The target is a bacteriocin immunity protein from Lactobacillus, a type of protein that protects a bacterium from its own antimicrobial peptide.

Target sequence: MFGKKNEKQIKFEIELKEVMANYEVKANPVLMHLLSEAKSKIDKNNSVQSVASNLAYKLKENFSEAELPKIVVEFQLKIEKYTAFGANGIVW

Starting minibinder, 67 residues: SKKLIRRLKRVARLAIYLLKFINKKKAVEFKKIFSKIIDKAGKFSDKKLEEFTEIILDITFDIKKNN

Predicted starting complex, target first:
């Protein structure tokens, strides 16, 4: 059986694709590059927690909140739910 | 831990930024509340830091959905 993805990974991929399709996002090459890197890492089966954490760091390093489209800031908050230690902190 | 404090601060900052576009009055009110939590962050256990972070996320998305 291939293509086994947990629910968290599937949801992250759907939301990431939606963000990358946004016209304001597409107009920003640096932003698209960072999101594309995250998508590539997910496609290579890296963990959602690892990919989300790295993306959050890179977005902070490259942009202030005022420079980002609202859909991206919303996405940053959404991915914090995927990186939360509460539900999966035991797994580590 | 320092990692969880940084996450709490990041989540609070992003939440306030988004709330400003949804309801400016609530953004001001929650900024005051979140600032008090952040000022005391060093005294909280890791469990409480995670709880406060999740509460901020839930509040923000609840307000967005209901506005």
């Amino acid at each position: 059986m291939f293509g086994k993805k947990n629910e968290k990974q599937i949801k992250f991929e759907i939301e990431l694709k939606e963000v990358m399709a946004n016209y304001e996002v597409k107009a920003n090459p640096v932003l698209m590059h960072l999101l594309s890197e995250a998508k590539s890492k997910i496609d290579k089966n890296n963990s959602v927690q690892s990919v989300a954490s790295n993306l959050a760091y890179k977005l902070k390093e490259n942009f202030s909140e005022a420079e980002l489209p609202k859909i991206v800031v919303e996405f940053q908050l959404k991915i914090e739910k995927y990186t939360a230690f509460g539900a999966n902190g035991i797994v580590w | 831990s320092k990692k969880l404090i940084r996450r709490l601060k990041r989540v609070a900052r992003l939440a306030i930024y988004l709330l400003k576009f949804i309801n400016k009055k609530k953004a001001v009110e929650f900024k005051k509340i979140f600032s008090k939590i952040i000022d005391k962050a060093g005294k909280f256990s890791d469990k409480k830091l995670e709880e406060f972070t999740e509460i901020i996320l839930d509040i923000t998305f609840d307000i967005k959905k209901n506005n």

The site was largely helical, with the target's nonpolar Val73 and Leu77 lying among charged residues including Glu65, Lys70, Glu74, Glu80 and Lys81. The binder met it with helices 1 and 3. All structures and binding effects described here came from computation, not from measurement. Each mutant was made from, and compared with, the best design at that point, called the baseline.

## Mutant 1: E50Y

E50Y in the binder was expected to leave affinity about the same. On helix 3, Glu50 had only grazed the target's Gly86, whereas tyrosine rested against Ala84 and Phe85. The added nonpolar contact brought no evident benefit, and Glu50 was kept.

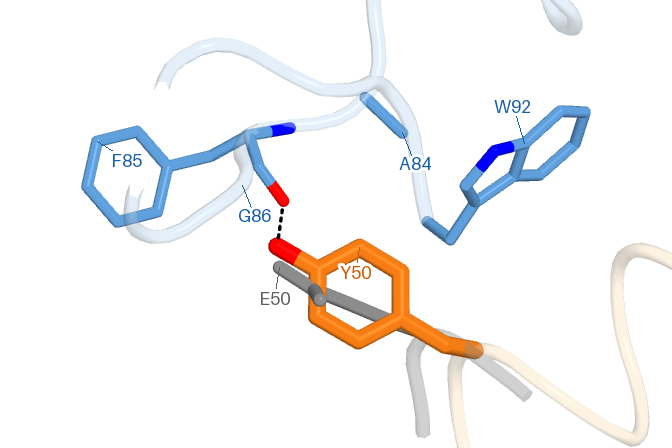
E50Y, with the old side chain in gray, the new one in orange, and target residues Ala84, Phe85, Gly86 and Trp92 in blue. Only one of the repeated predictions is pictured each time, with dashes for its possible hydrogen bonds; the discussion ignores those that don't recur across predictions.

## Mutant 2: L18Y

L18Y was worth a look, because it improved predicted binding. Leu18, on helix 1, had lain against the target's Glu74 and Leu77. Tyrosine kept that packing, reached Lys70 and Val73, and hydrogen-bonded to Glu74. A ring tipped with a hydroxyl probably suited this partly nonpolar, partly charged patch, even though the binder's Leu14 lost contact with Val73 and its Lys64 stopped packing against Glu74. L18Y joined the baseline.

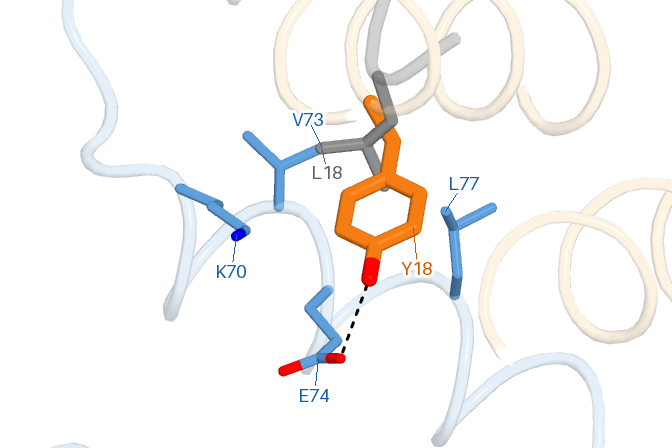
L18Y beside the target's Lys70, Val73, Glu74 and Leu77.

## Mutant 3: A15L

Against the baseline, the modelled binding of A15L was judged far worse. Ala15, on helix 1, had made only glancing contact with the target's Leu77, and with leucine there the binder could not be placed reliably. The larger side chain may not have fitted, so alanine stayed.

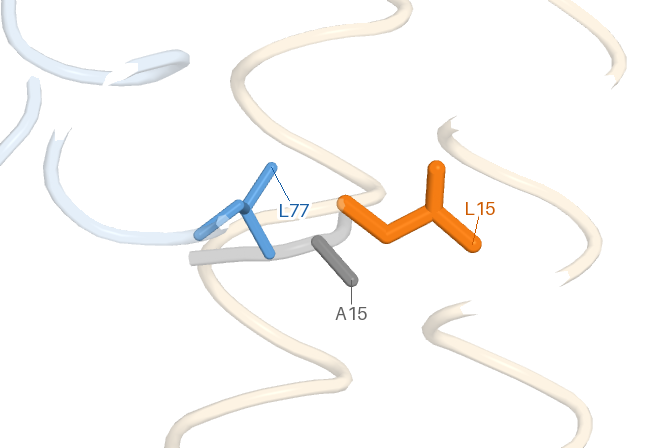
A15L and the target's Leu77.

## Mutant 4: R6S

R6S was expected to raise affinity. Arg6, early in helix 1, had scarcely reached the target's Trp92, while serine formed a hydrogen bond with the target's Lys60. A small, neutral hydroxyl plausibly made a better neighbour for that lysine than a long, positive side chain. R6S was carried forward with L18Y.

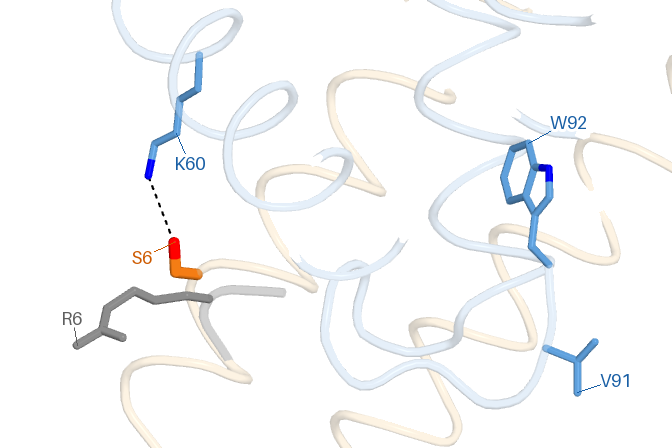
R6S with target residues Lys60, Val91 and Trp92.

## Mutant 5: Y18L

The reversion Y18L deserved attention, because it greatly impaired predicted binding. Leucine still touched the target's Lys70, Glu74 and Leu77, but gave up Val73 and the hydrogen bond to Glu74. This supported the idea that tyrosine's reach and hydroxyl mattered, without separating the two. Tyr18 remained.

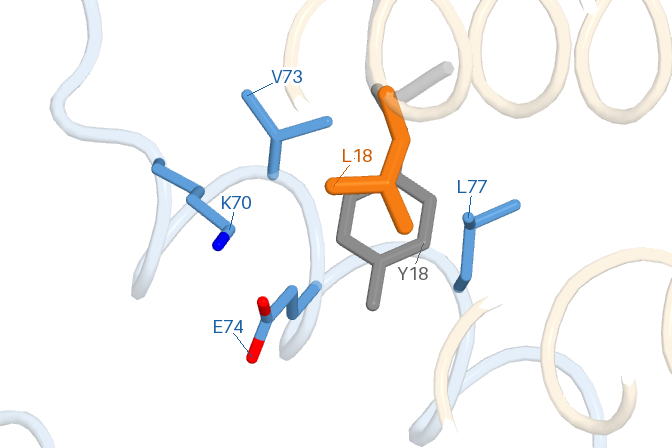
Y18L among the target's Lys70, Val73, Glu74 and Leu77.

## Mutant 6: R10V

R10V was compared with the baseline, and its computed binding was worse. Arg10, on helix 1, had made a hydrogen bond to the target's Gln76 and a salt bridge with Glu80. Valine traded these for packing against Lys60, apparently too little compensation from a short, branched residue that also tends to sit poorly in helices. It was not adopted.

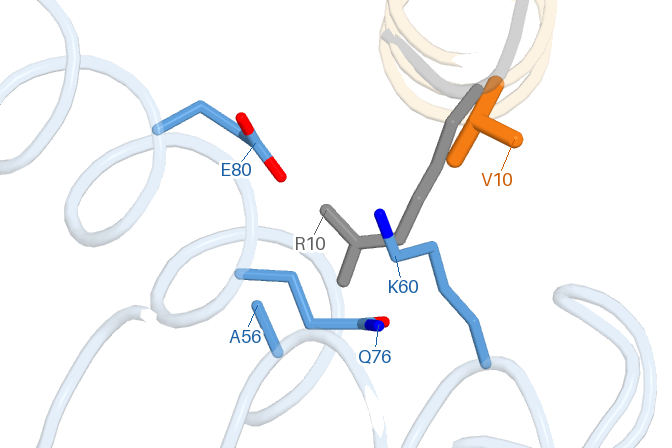
R10V with the target's Ala56, Lys60, Gln76 and Glu80.

## Mutant 7: F61R

F61R was expected to lower affinity sharply. From helix 3, Phe61 had covered the target's Leu77, Lys78 and Lys81. Arginine left them for Trp92, and the binder's Lys3 picked up the target's Phe85. The ring probably suited the leucine and the lysines' hydrocarbon stems, where another positive charge would be unwelcome. Phe61 was retained.

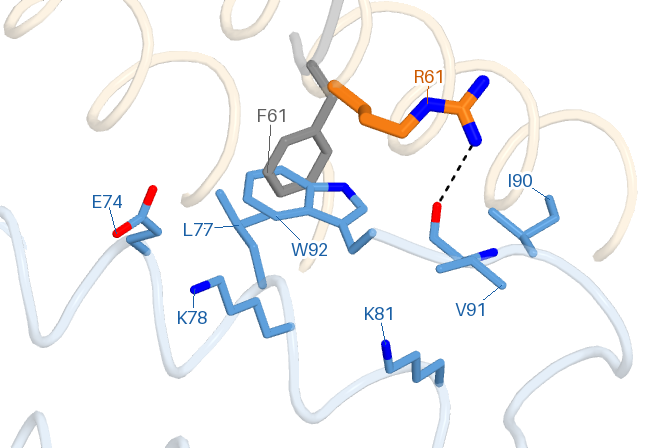
F61R with target residues including Leu77, Lys78, Lys81 and Trp92.

## Mutant 8: F21E

F21E was of interest because it severely weakened modelled binding. Phe21, on helix 1, had leaned on the target's Lys70, which glutamate hardly touched. Although the charges were opposite, no salt bridge appeared, suggesting that this lysine served better as a packing surface for the ring. The baseline was unchanged.

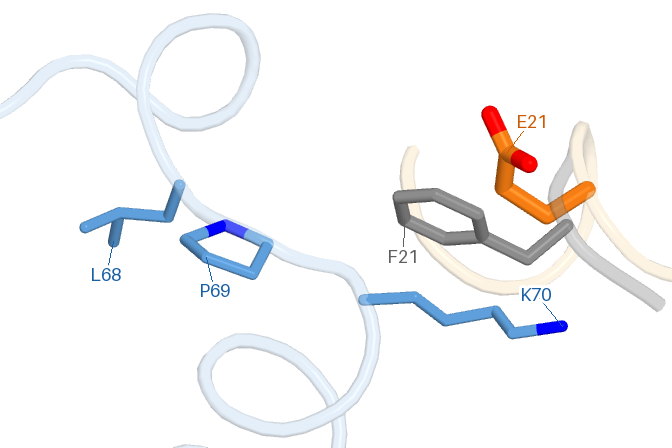
F21E near the target's Leu68, Pro69 and Lys70.

## Mutant 9: A15M

Set against the baseline, A15M was predicted to bind far worse. Like alanine, methionine only brushed the target's Leu77, but the contacts around it shifted. The binder's Tyr17 and Tyr18 lost the target's Val73 and Phe61 lost Leu77, while Phe21 gained Val73 and Lys64 packed against Glu74. Together with A15L, this suggested that bulk here disturbed the neighbouring fit. Ala15 stayed.

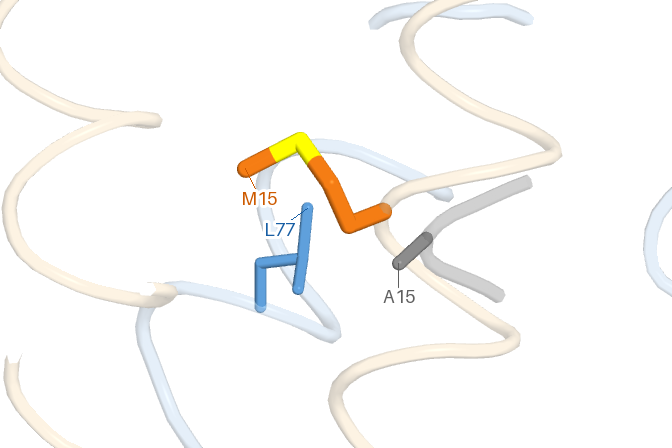
A15M alongside the target's Leu77.

## Mutant 10: S6T

S6T was expected to reduce affinity. Serine's hydrogen bond to the target's Lys60 disappeared, and threonine found no lasting contact. Both carry a hydroxyl, so the extra methyl group may have favoured an orientation that kept it from the lysine. Ser6 was kept.

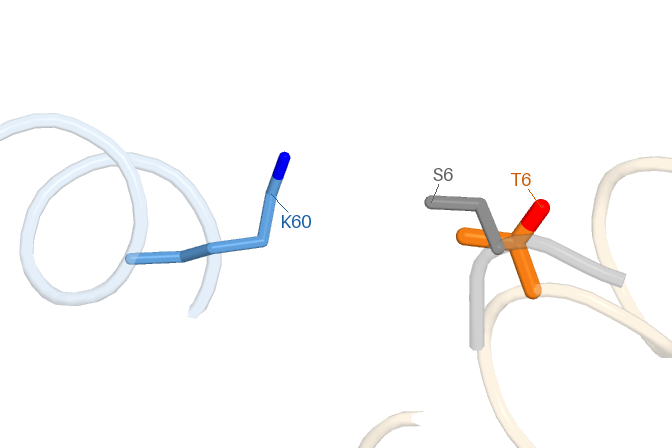
S6T and the target's Lys60.

## Mutant 11: L14R

L14R merited a look, because it greatly impaired computed binding. Leu14, in the middle of helix 1, had nestled against the target's Glu65, Gln76 and Leu77. Arginine lost Glu65 but added a salt bridge with Glu80, while the binder's Tyr17 came away from the target's Ala66. The new charge pair probably could not repay the cost of burying a charge beside Leu77. Leucine remained.

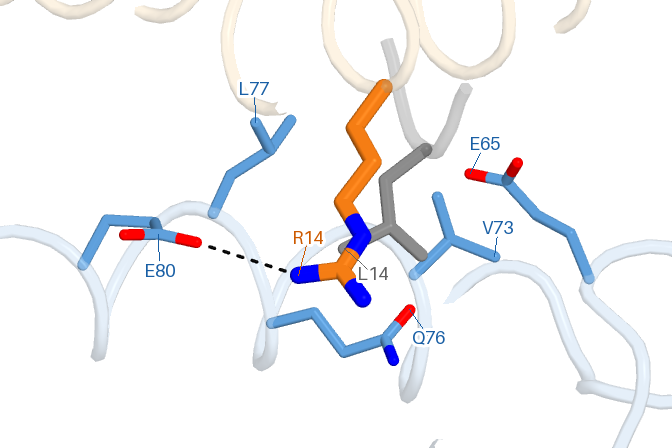
L14R among target residues Glu65, Val73, Gln76, Leu77 and Glu80.

## Mutant 12: K64N

K64N was weighed against the baseline, and its predicted binding was worse. Lys64, near the end of helix 3, had formed a salt bridge with the target's Glu74 while sitting close to the like-charged Lys78. The shorter, neutral asparagine hardly reached Glu74. The attraction seemed to have outweighed the repulsion, and Lys64 was retained.

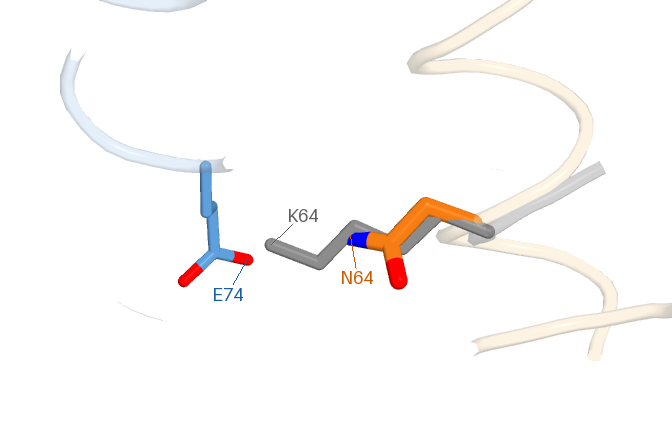
K64N with the target's Glu74.

## Mutant 13: V11Y

V11Y was expected to lower affinity greatly. Val11, on helix 1, had sat against the target's Glu80, and the tyrosine mutant yielded no dependable bound arrangement. Crowding by the large ring was a plausible cause, but there were no new contacts to confirm it. The mutation was dropped.

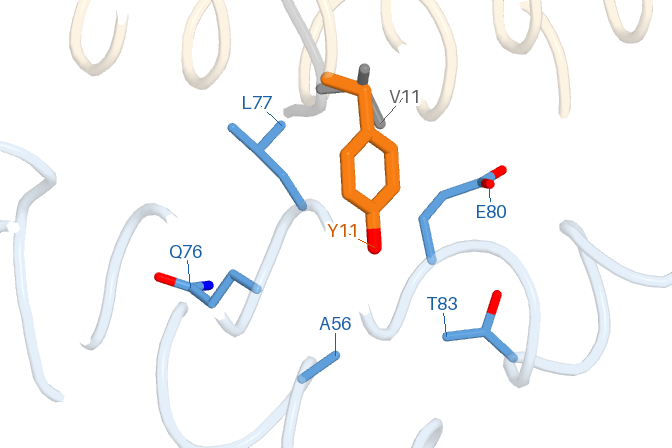
V11Y with the target's Ala56, Gln76, Leu77, Glu80 and Thr83.

## Mutant 14: V11H

V11H was notable because it severely weakened predicted binding. Valine's packing against the target's Glu80 again gave way to an uncertain placement of the binder. Histidine and tyrosine are both larger and more polar than valine, so the position probably needed a compact, nonpolar residue. Val11 stayed.

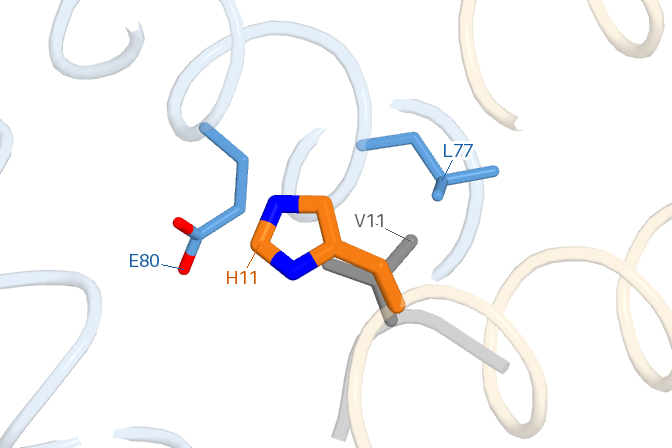
V11H beside the target's Leu77 and Glu80.

## Mutant 15: R10M

Compared with the baseline, the modelled binding of R10M was judged about equivalent. Methionine replaced arginine's polar links to the target's Gln76 and Glu80 with packing against Glu80, and the binder's Glu54 gained contact with the target's Phe85. The salt bridge therefore looked replaceable, perhaps by side chains with more reach than valine. The baseline kept Arg10.

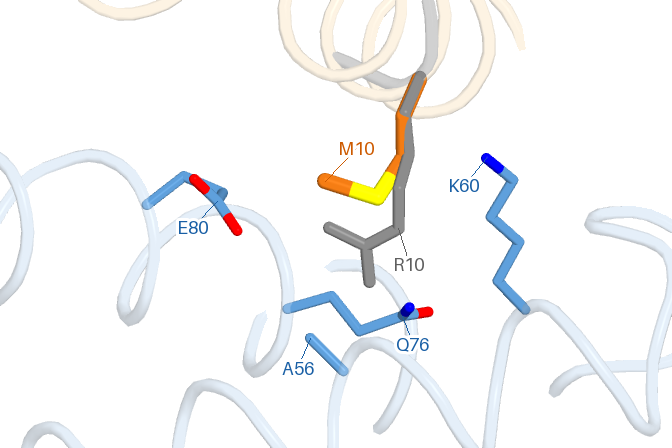
R10M with target residues Ala56, Lys60, Gln76 and Glu80.

## Mutant 16: R10W

R10W was expected to raise affinity. Tryptophan gave up arginine's bonds to the target's Gln76 and Glu80 and instead lay against Lys60, Ser64, Glu65 and Leu68. Its broad ring probably gained by covering a patch that neither valine nor methionine had spanned. R10W was carried forward.

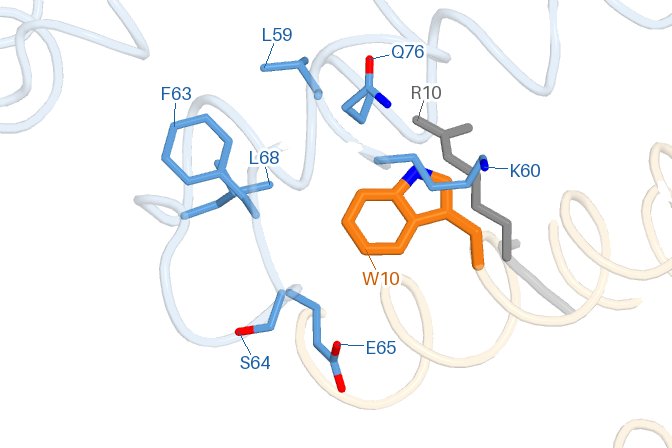
R10W with target residues including Lys60, Ser64, Glu65 and Leu68.

## The final design and what the target wants

The best design overall was R6S+R10W+L18Y, predicted to bind far better than the start, with a confidently modelled interface.

Final sequence: SKKLISRLKWVARLAIYYLKFINKKKAVEFKKIFSKIIDKAGKFSDKKLEEFTEIILDITFDIKKNN

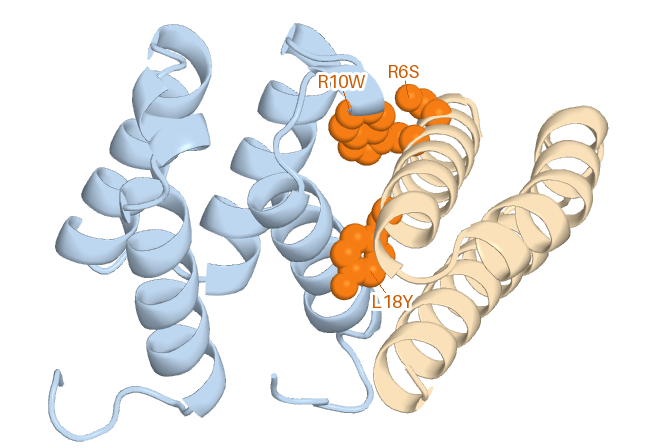
The whole final complex, with the target in pale blue, the binder in pale orange and the side chains changed by R6S+R10W+L18Y as orange spheres.

The predictions favoured a nonpolar, largely aromatic binder face over the target's Val73, Leu77 and the stems of nearby charged residues. Leu14 and Phe61 covered Leu77, Phe21 met Lys70, Tyr18 combined packing with a hydrogen bond to Glu74, and Trp10 extended the interface toward Leu68. The binder's Arg7, Tyr17, Leu57 and Asp58 also made contacts but were never varied.

Among polar residues, the predictions favoured serine at binder position 6 for the target's Lys60, and lysine at 64 for its Glu74. They argued against enlarging the binder's Val11 or Ala15, and against replacing Leu14, Phe21 or Phe61 with charged residues, even where an opposite charge lay nearby.